# Fitting a minibinder to a MaoC-like domain-containing protein

The site on this MaoC-like domain-containing protein from Alphaproteobacteria posed a mixed chemical problem. A binder had to satisfy the backbone hydrogen bonds of an exposed strand edge, cover hydrophobic side chains on neighboring helices, and accommodate acidic residues nearby.

Target sequence: MTAVGDILPEFVVDPVDAEAMKEWAVFLHDPNPIHLDATVVQAKGLGDRVINQGPANVAYVMNMLAAAFPGATLTAIESRFVDNVYAGERVVASGAITAIADGAVTCTIALVAGDGRPVITGTASMRLP

Starting binder: MTEEEFVREFLRLLRQPLGPENGPKPLDEGVKRVTASKSGNTLRIIFDPSSEESPNSPAEAIAVLAQF

Structure prediction before any mutation:
Amino acid sequence: MTAVGDILPEFVVDPVDAEAMKEWAVFLHDPNPIHLDATVVQAKGLGDRVINQGPANVAYVMNMLAAAFPGATLTAIESRFVDNVYAGERVVASGAITAIADGAVTCTIALVAGDGRPVITGTASMRLP
Amino acid sequence: MTEEEFVREFLRLLRQPLGPENGPKPLDEGVKRVTASKSGNTLRIIFDPSSEESPNSPAEAIAVLAQF
């Protein structure tokens, strides 16, 4: 990955694992049952499966960046959340280089659910080794 | 939770998934501080390799992250 406009290799998660959500809930001190109990999700009219935490969705994007830029140090990631990810879904992280200067790289990033539904749009920056 | 423990555990969770067992090295190597901020539906996370002043305590960063 060396030029502005280069497309990053995609990172796929299939399926999003409800068990991983339990560790995030503990770390975040976040007892919100939409991440742990599908009946609560149903009662709130949000669907019928538990909903992934936002930071877990960011992790998928971060893994794409790690694969694209071995040895780089992530400096910032900015994620606009536009929809939820549900347990069992396929999600795909993608991105493209928008700037390279002074040993630093900036990318656009996105996360999309398997049905084409946008979940995250944003940017990331990193320092090359 | 100390800042070191927070950074270590957060970075572990971010890496935990999902690629091959022998996946790429973490982008997070050398990170000493993590800050998080919210603006509307946007989460901004800064990974800082320096020991300079951080705008968030670990508890404040967790509270921001938990909103998403």

The binder's first helix lay across target Trp24 and Phe27, its second strand paired with target Thr75 to Ser79, and its second helix covered target Leu28. All structures and outcomes here were computed, with no binding measurements behind them. Each design was made from, and compared with, the best sequence so far, called the parent sequence. Mutations always refer to the binder.

## P26S/A66V

P26S/A66V was strongly disfavored by the calculation. Binder loop residue Pro26 had only grazed target Ala72, while Ala66, in the binder's second helix, had rested against target Asp30. The mutant could not be placed reliably. Branched valine may have suited the helix poorly, but neither mutation was tested alone.

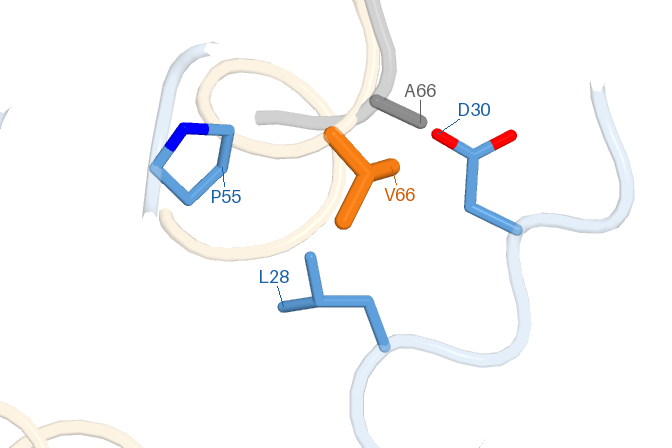
A66V, with the old side chain in gray, the new in orange, and target Leu28, Asp30 and Pro55 in blue. Dashes in these pictures mark polar contacts in a single prediction; a bond that most other predictions lack is treated as absent in the text.

## L18E/F47D/I62R

L18E/F47D/I62R was predicted to impair binding. In the binder's first helix, Glu18 lost leucine's packing against target Phe11 and Val13. Binder strand residue Asp47 kept the backbone hydrogen bond to target Thr75 but lost the ring's contacts with target Leu74, Thr75 and Ile77. Binder Arg62 gained a hydrogen bond to the backbone of target Phe27, apparently too little to repay the lost hydrophobic contact.

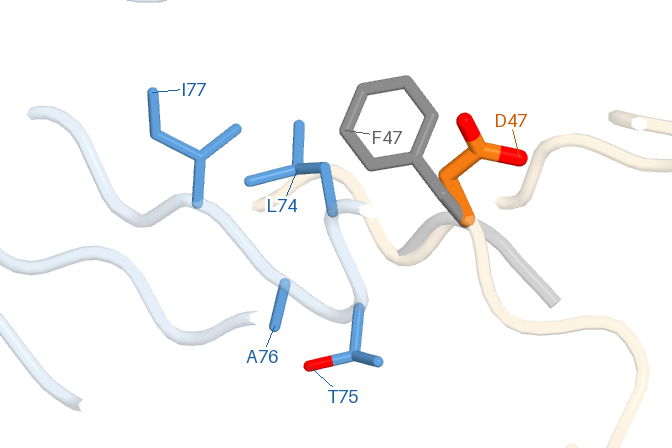
F47D beside target Leu74, Thr75, Ala76 and Ile77.

## P26I/F47Q/I62V

The modelled interface deteriorated with P26I/F47Q/I62V. Binder Ile26 reached target Ala66, and binder Val62 still met target Leu28. Binder Gln47 traded aromatic packing for a hydrogen bond to the backbone of target Leu74, again suggesting that a polar group was a poor substitute for the ring.

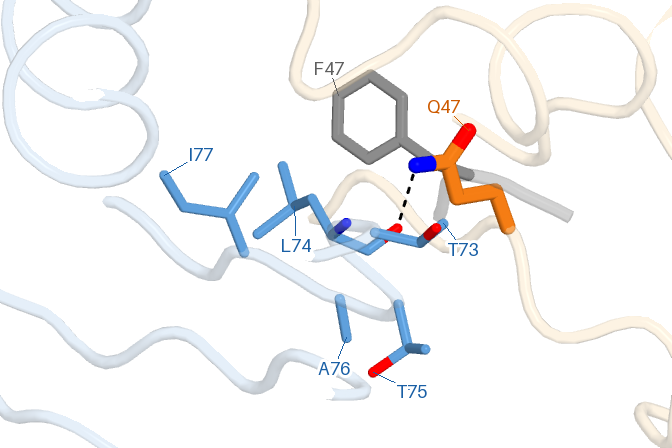
F47Q alongside target Thr73 through Ile77.

## L14V/Q16R

L14V/Q16R was predicted to improve binding. In the first helix, binder Val14 gave up leucine's contact with target Trp24 but kept those with target Ala59, Met62 and Asn63. Where binder Gln16 had hydrogen-bonded to target Glu23, arginine formed salt bridges with target Asp17 and Glu23 and lay against target Ala20. A long, positive side chain plausibly suited this acidic patch, although valine may also have contributed. This design became the parent sequence.

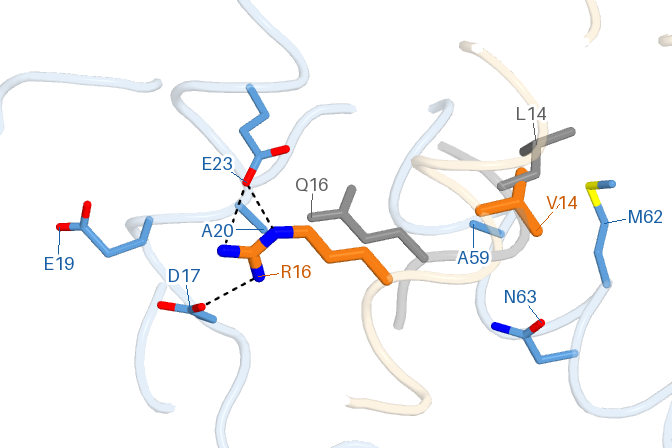
L14V/Q16R among target Asp17, Ala20, Glu23, Ala59, Met62 and Asn63.

## V14A/F68Q

With V14A/F68Q, the modelled interface deteriorated sharply. Binder Ala14 kept valine's partners, and Gln68, at the binder's C-terminus, still met target Gly54 and Phe81. Elsewhere, the salt bridges to target Asp17 and Glu78 disappeared. Both replacements offered less nonpolar surface, so similar contacts may have concealed poorer burial.

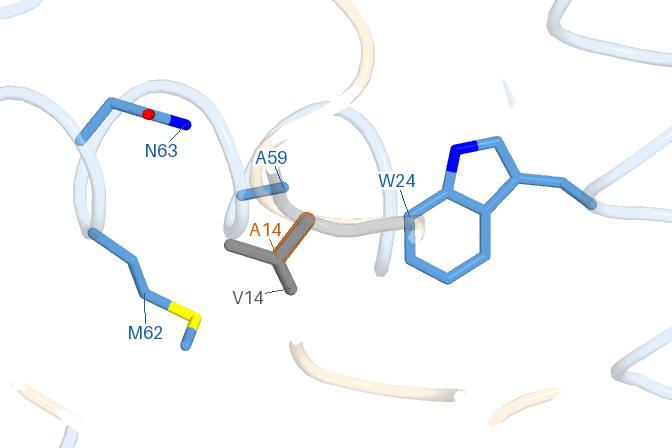
V14A near target Trp24, Ala59, Met62 and Asn63.

## L11F/G23P/I62A

The calculation favored L11F/G23P/I62A. In the first helix, binder Phe11 settled against target Met62, which leucine had only brushed; aromatic rings often pair well with methionine. Binder Ala62 still reached target Leu28, and binder Met1 gained contact with target Phe27. Binder Pro23 made no lasting target contact but may have stiffened its loop. Their separate contributions were unresolved, and all three mutations entered the parent sequence.

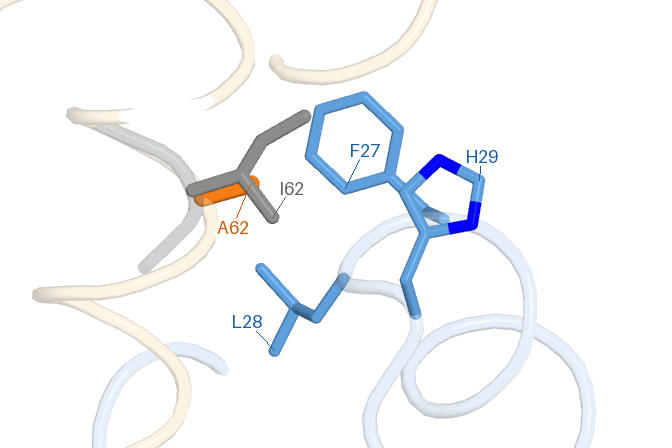
I62A next to target Phe27, Leu28 and His29.

## V14L/I45F

V14L/I45F was predicted to impair binding severely. Yet binder Leu14 added packing against target Asn63, and binder Phe45, on the pairing strand, added target Val58 and Ile77 as packing partners while keeping its backbone bond. These contacts did not explain the large decline, though binder Ile46 did lose target Ala76.

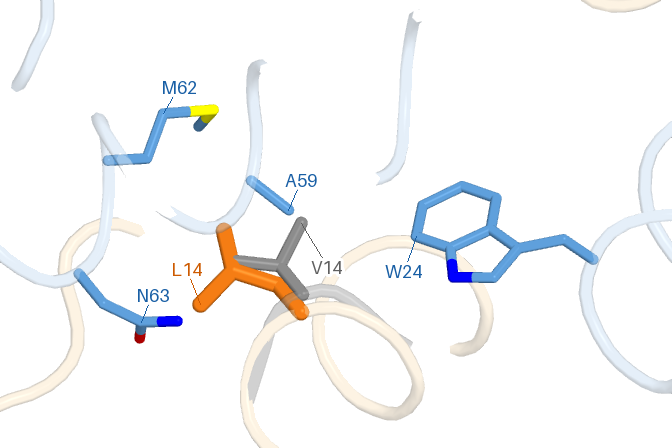
V14L facing target Trp24, Ala59, Met62 and Asn63.

## I45L/F68L

I45L/F68L was disfavored by the calculation. Binder Leu45 kept the backbone bond to target Ile77, and binder Leu68 still engaged target Gly54 and Phe81. The unchanged contacts offered no explanation, although leucine may have fitted target Phe81 less well than phenylalanine had.

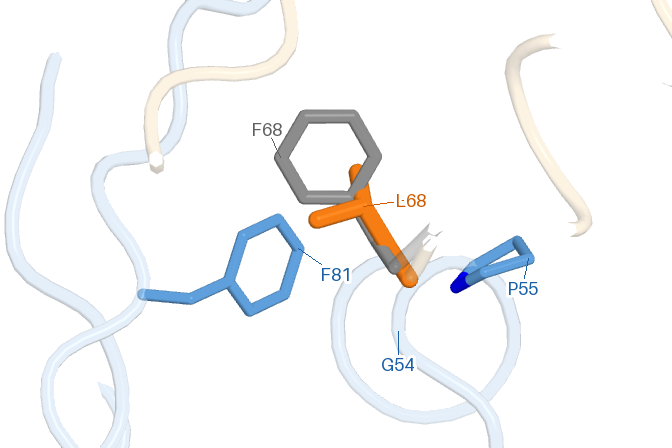
F68L with target Gly54, Pro55 and Phe81.

## P24V/S37E

Predicted binding was essentially unchanged by P24V/S37E. Binder loop residue Val24 only skimmed target Ala66, and position 37, on the binder's first strand, had no stable target partner before or after. Neither mutation was kept.

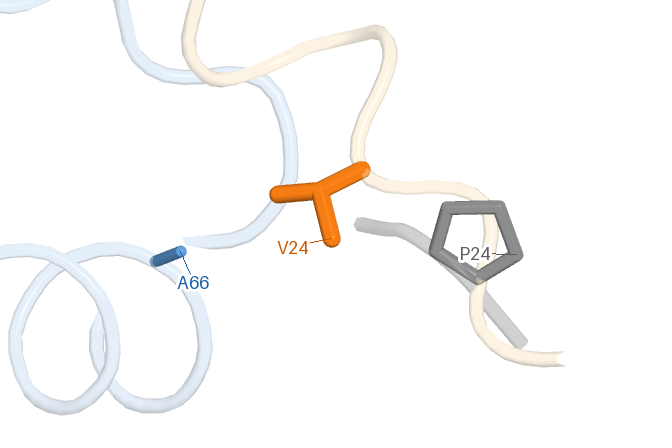
P24V near target Ala66.

## L13Y/L43H

The calculation strongly disfavored L13Y/L43H. Binder Leu13 had nestled among target Glu23, Trp24 and Phe27, while binder Leu43 had paired with target Ser79 and leaned on target Phe81. No dependable complex emerged, perhaps because rigid, more polar rings fitted one or both leucine sites badly.

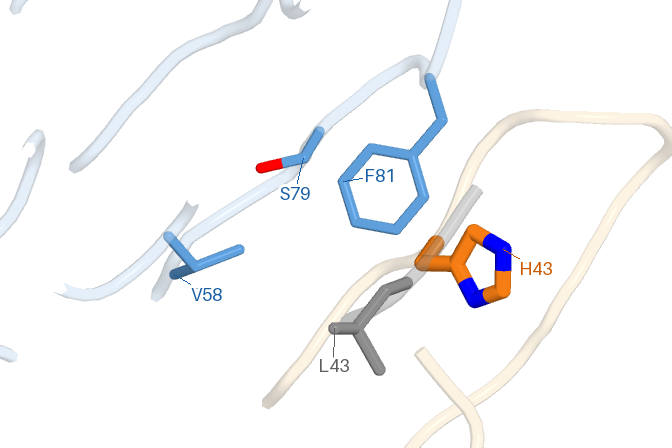
L43H with target Val58, Ser79 and Phe81.

## P24V/P26K/P49F

P24V/P26K/P49F left the modelled interface about as good as before. In the binder's loops, Val24 gained target Ala66, Phe49 gained target Thr73, and Lys26 found no partner. Binder Phe47 lost target Ala76 and Ile77, possibly offsetting those gains. The parent sequence was retained.

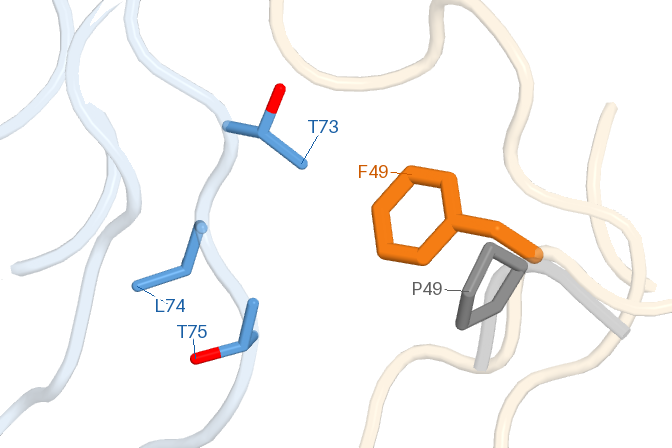
P49F beside target Thr73, Leu74 and Thr75.

## L43F/F47M/F68L

The modelled interface deteriorated under L43F/F47M/F68L. Binder Phe43 preserved leucine's contacts, but binder Met47 no longer reached target Met62, Ala76 or Ile77, and binder Leu68 lost the backbone bond to target Gly54. Hydrophobic character alone seemed insufficient without the matching shape.

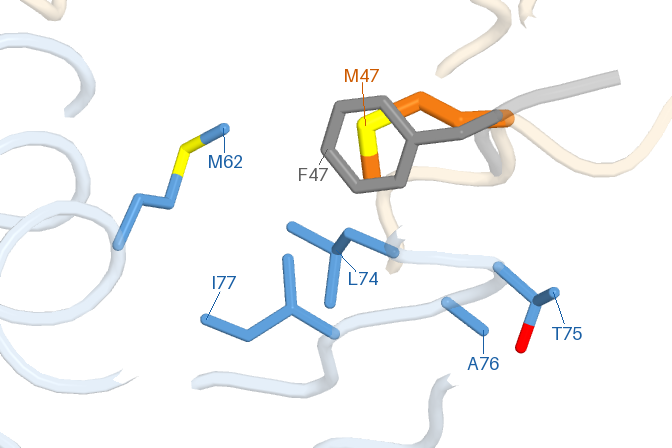
F47M among target Met62 and Leu74 through Ile77.

## P24V/P26K/R33A

The calculation was indifferent to P24V/P26K/R33A. These binder positions, two in a loop and one on the first strand, made no persistent target contact before or after, which probably explained the tolerance. None of the mutations was carried forward.

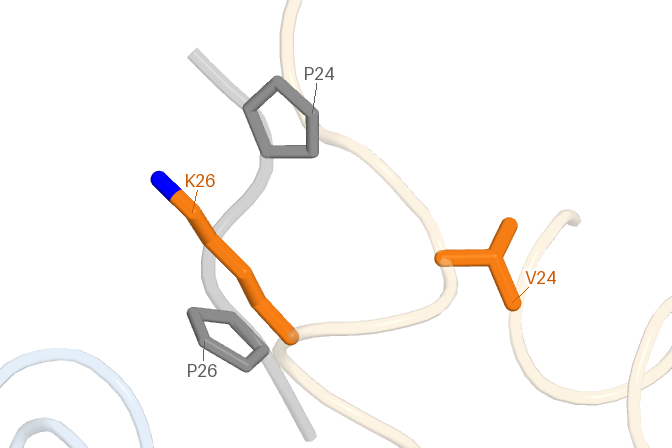
P24V/P26K, with no target residue close enough to be drawn.

## N41D/F68R

N41D/F68R was predicted to impair binding. Binder loop residue Asp41 kept the backbone bond to target Phe81. Binder Arg68 gained hydrogen bonds to target Asp83 and Asn84 but lost the backbone bond to target Gly54. The new polar contacts, which must compete with water, may not have repaid the loss of that bond and the ring.

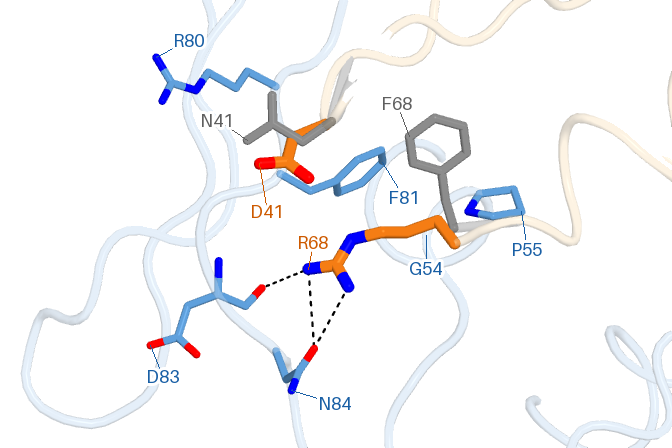
N41D/F68R around target Gly54, Phe81, Asp83 and Asn84.

## R16K/L43W

The calculation disfavored R16K/L43W. Binder Lys16 kept the salt bridge to target Glu23 but lost target Asp17 and Ala20, suggesting that arginine's reach mattered as well as its charge. Binder Trp43 retained leucine's partners, while binder Phe68 lost its backbone bond to target Gly54, possibly displaced by the larger ring.

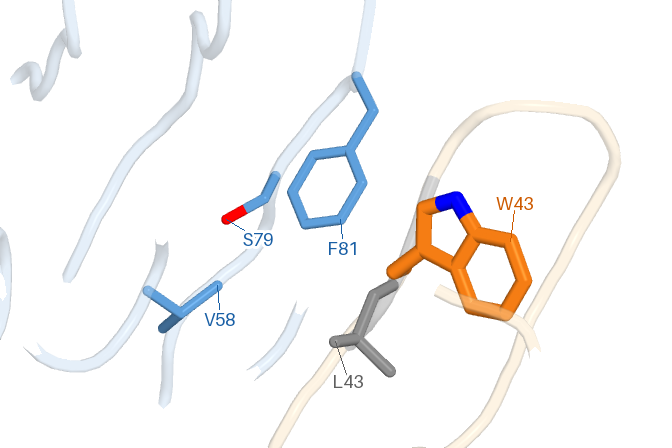
L43W near target Val58, Ser79 and Phe81.

## L13W/N41Y/L43T

L13W/N41Y/L43T was predicted to impair binding greatly. Without a trustworthy placement, only the parent's contacts offered clues. Binder Trp13 may have crowded target Trp24 and Phe27, and binder Thr43 offered less hydrophobic surface to target Phe81. Binder Asn41 had bonded through its backbone, leaving tyrosine's effect unclear.

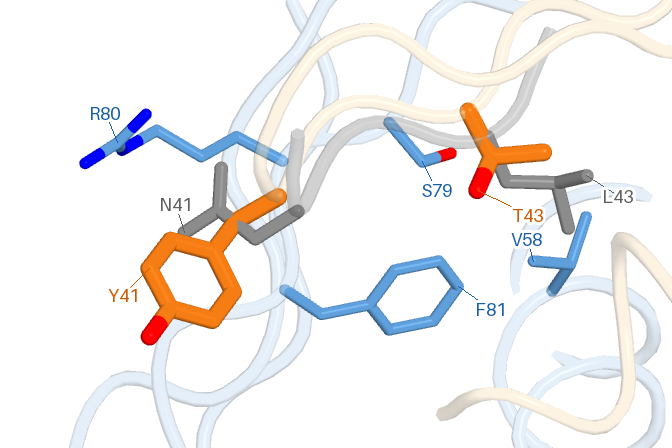
N41Y/L43T beside target Val58, Ser79, Arg80 and Phe81.

## F6L/L65E

F6L/L65E was heavily disfavored by the calculation. Binder Phe6 had covered target Phe27, and binder Leu65 had touched target Leu28 and Pro55. The mutant's position on the target was uncertain. Placing a charge against that nonpolar patch, close to target Asp30, was a plausible cost, as was removing the ring.

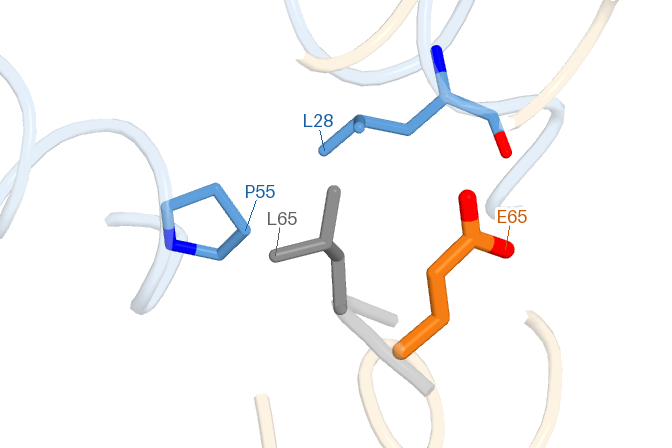
L65E with target Leu28 and Pro55.

## R16F/R44G/F68Y

With R16F/R44G/F68Y, the modelled interface deteriorated. Binder Phe16 still lay against target Ala20 and Glu23 but could form neither salt bridge, and binder Glu9 now sat near the like-charged target Glu23. Binder Tyr68 kept phenylalanine's contacts, while binder Gly44 remained peripheral but may have loosened the strand. Lost charge pairing was a likely contributor.

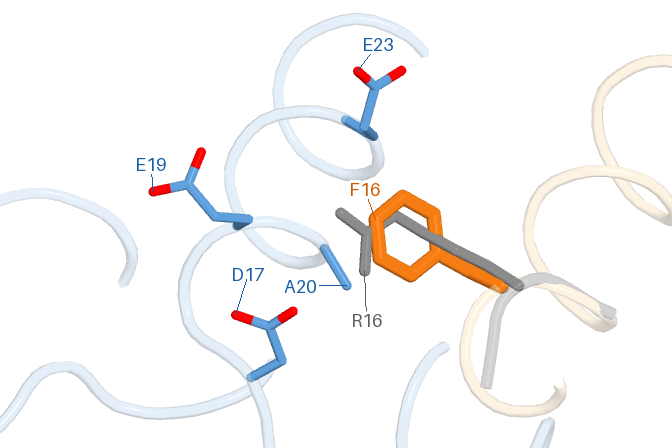
R16F facing target Asp17, Glu19, Ala20 and Glu23.

## What the predictions favored

The best design carried L11F/L14V/Q16R/G23P/I62A, and its modelled interface was greatly improved over the start.

Final binder: MTEEEFVREFFRLVRRPLGPENPPKPLDEGVKRVTASKSGNTLRIIFDPSSEESPNSPAEAAAVLAQF

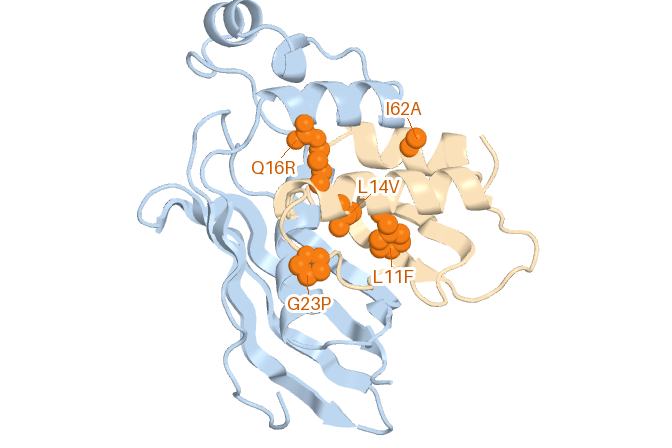
The final complex, with the target in pale blue, the binder in pale orange and the mutated side chains as orange spheres.

Because mutations always came in groups, preferences at single positions remained inferences. The predictions favored a hydrophobic face on the first helix, with binder Phe6, Phe10 and Leu13 covering the patch at target Trp24 and Phe27, and binder Phe11 and Val14 meeting target Met62. Beside that face, they favored binder Arg16 bridging target Asp17 and Glu23.

Along the target's strand edge, they favored backbone pairing through binder positions 41, 43, 45 and 47, with leucine at 43, isoleucine at 45 and phenylalanine at 47. Binder Phe68 against target Phe81 and binder Leu65 against target Leu28 and Pro55 completed the interface, with alanine sufficing at binder positions 62 and 66.

Changes at binder positions 24, 33, 37 and 49 brought no net predicted gain. The predictions argued against polar or charged replacements at the hydrophobic contacts, rings at binder positions 13, 43 and 45, and giving up binder Arg16, Phe47 or Phe68.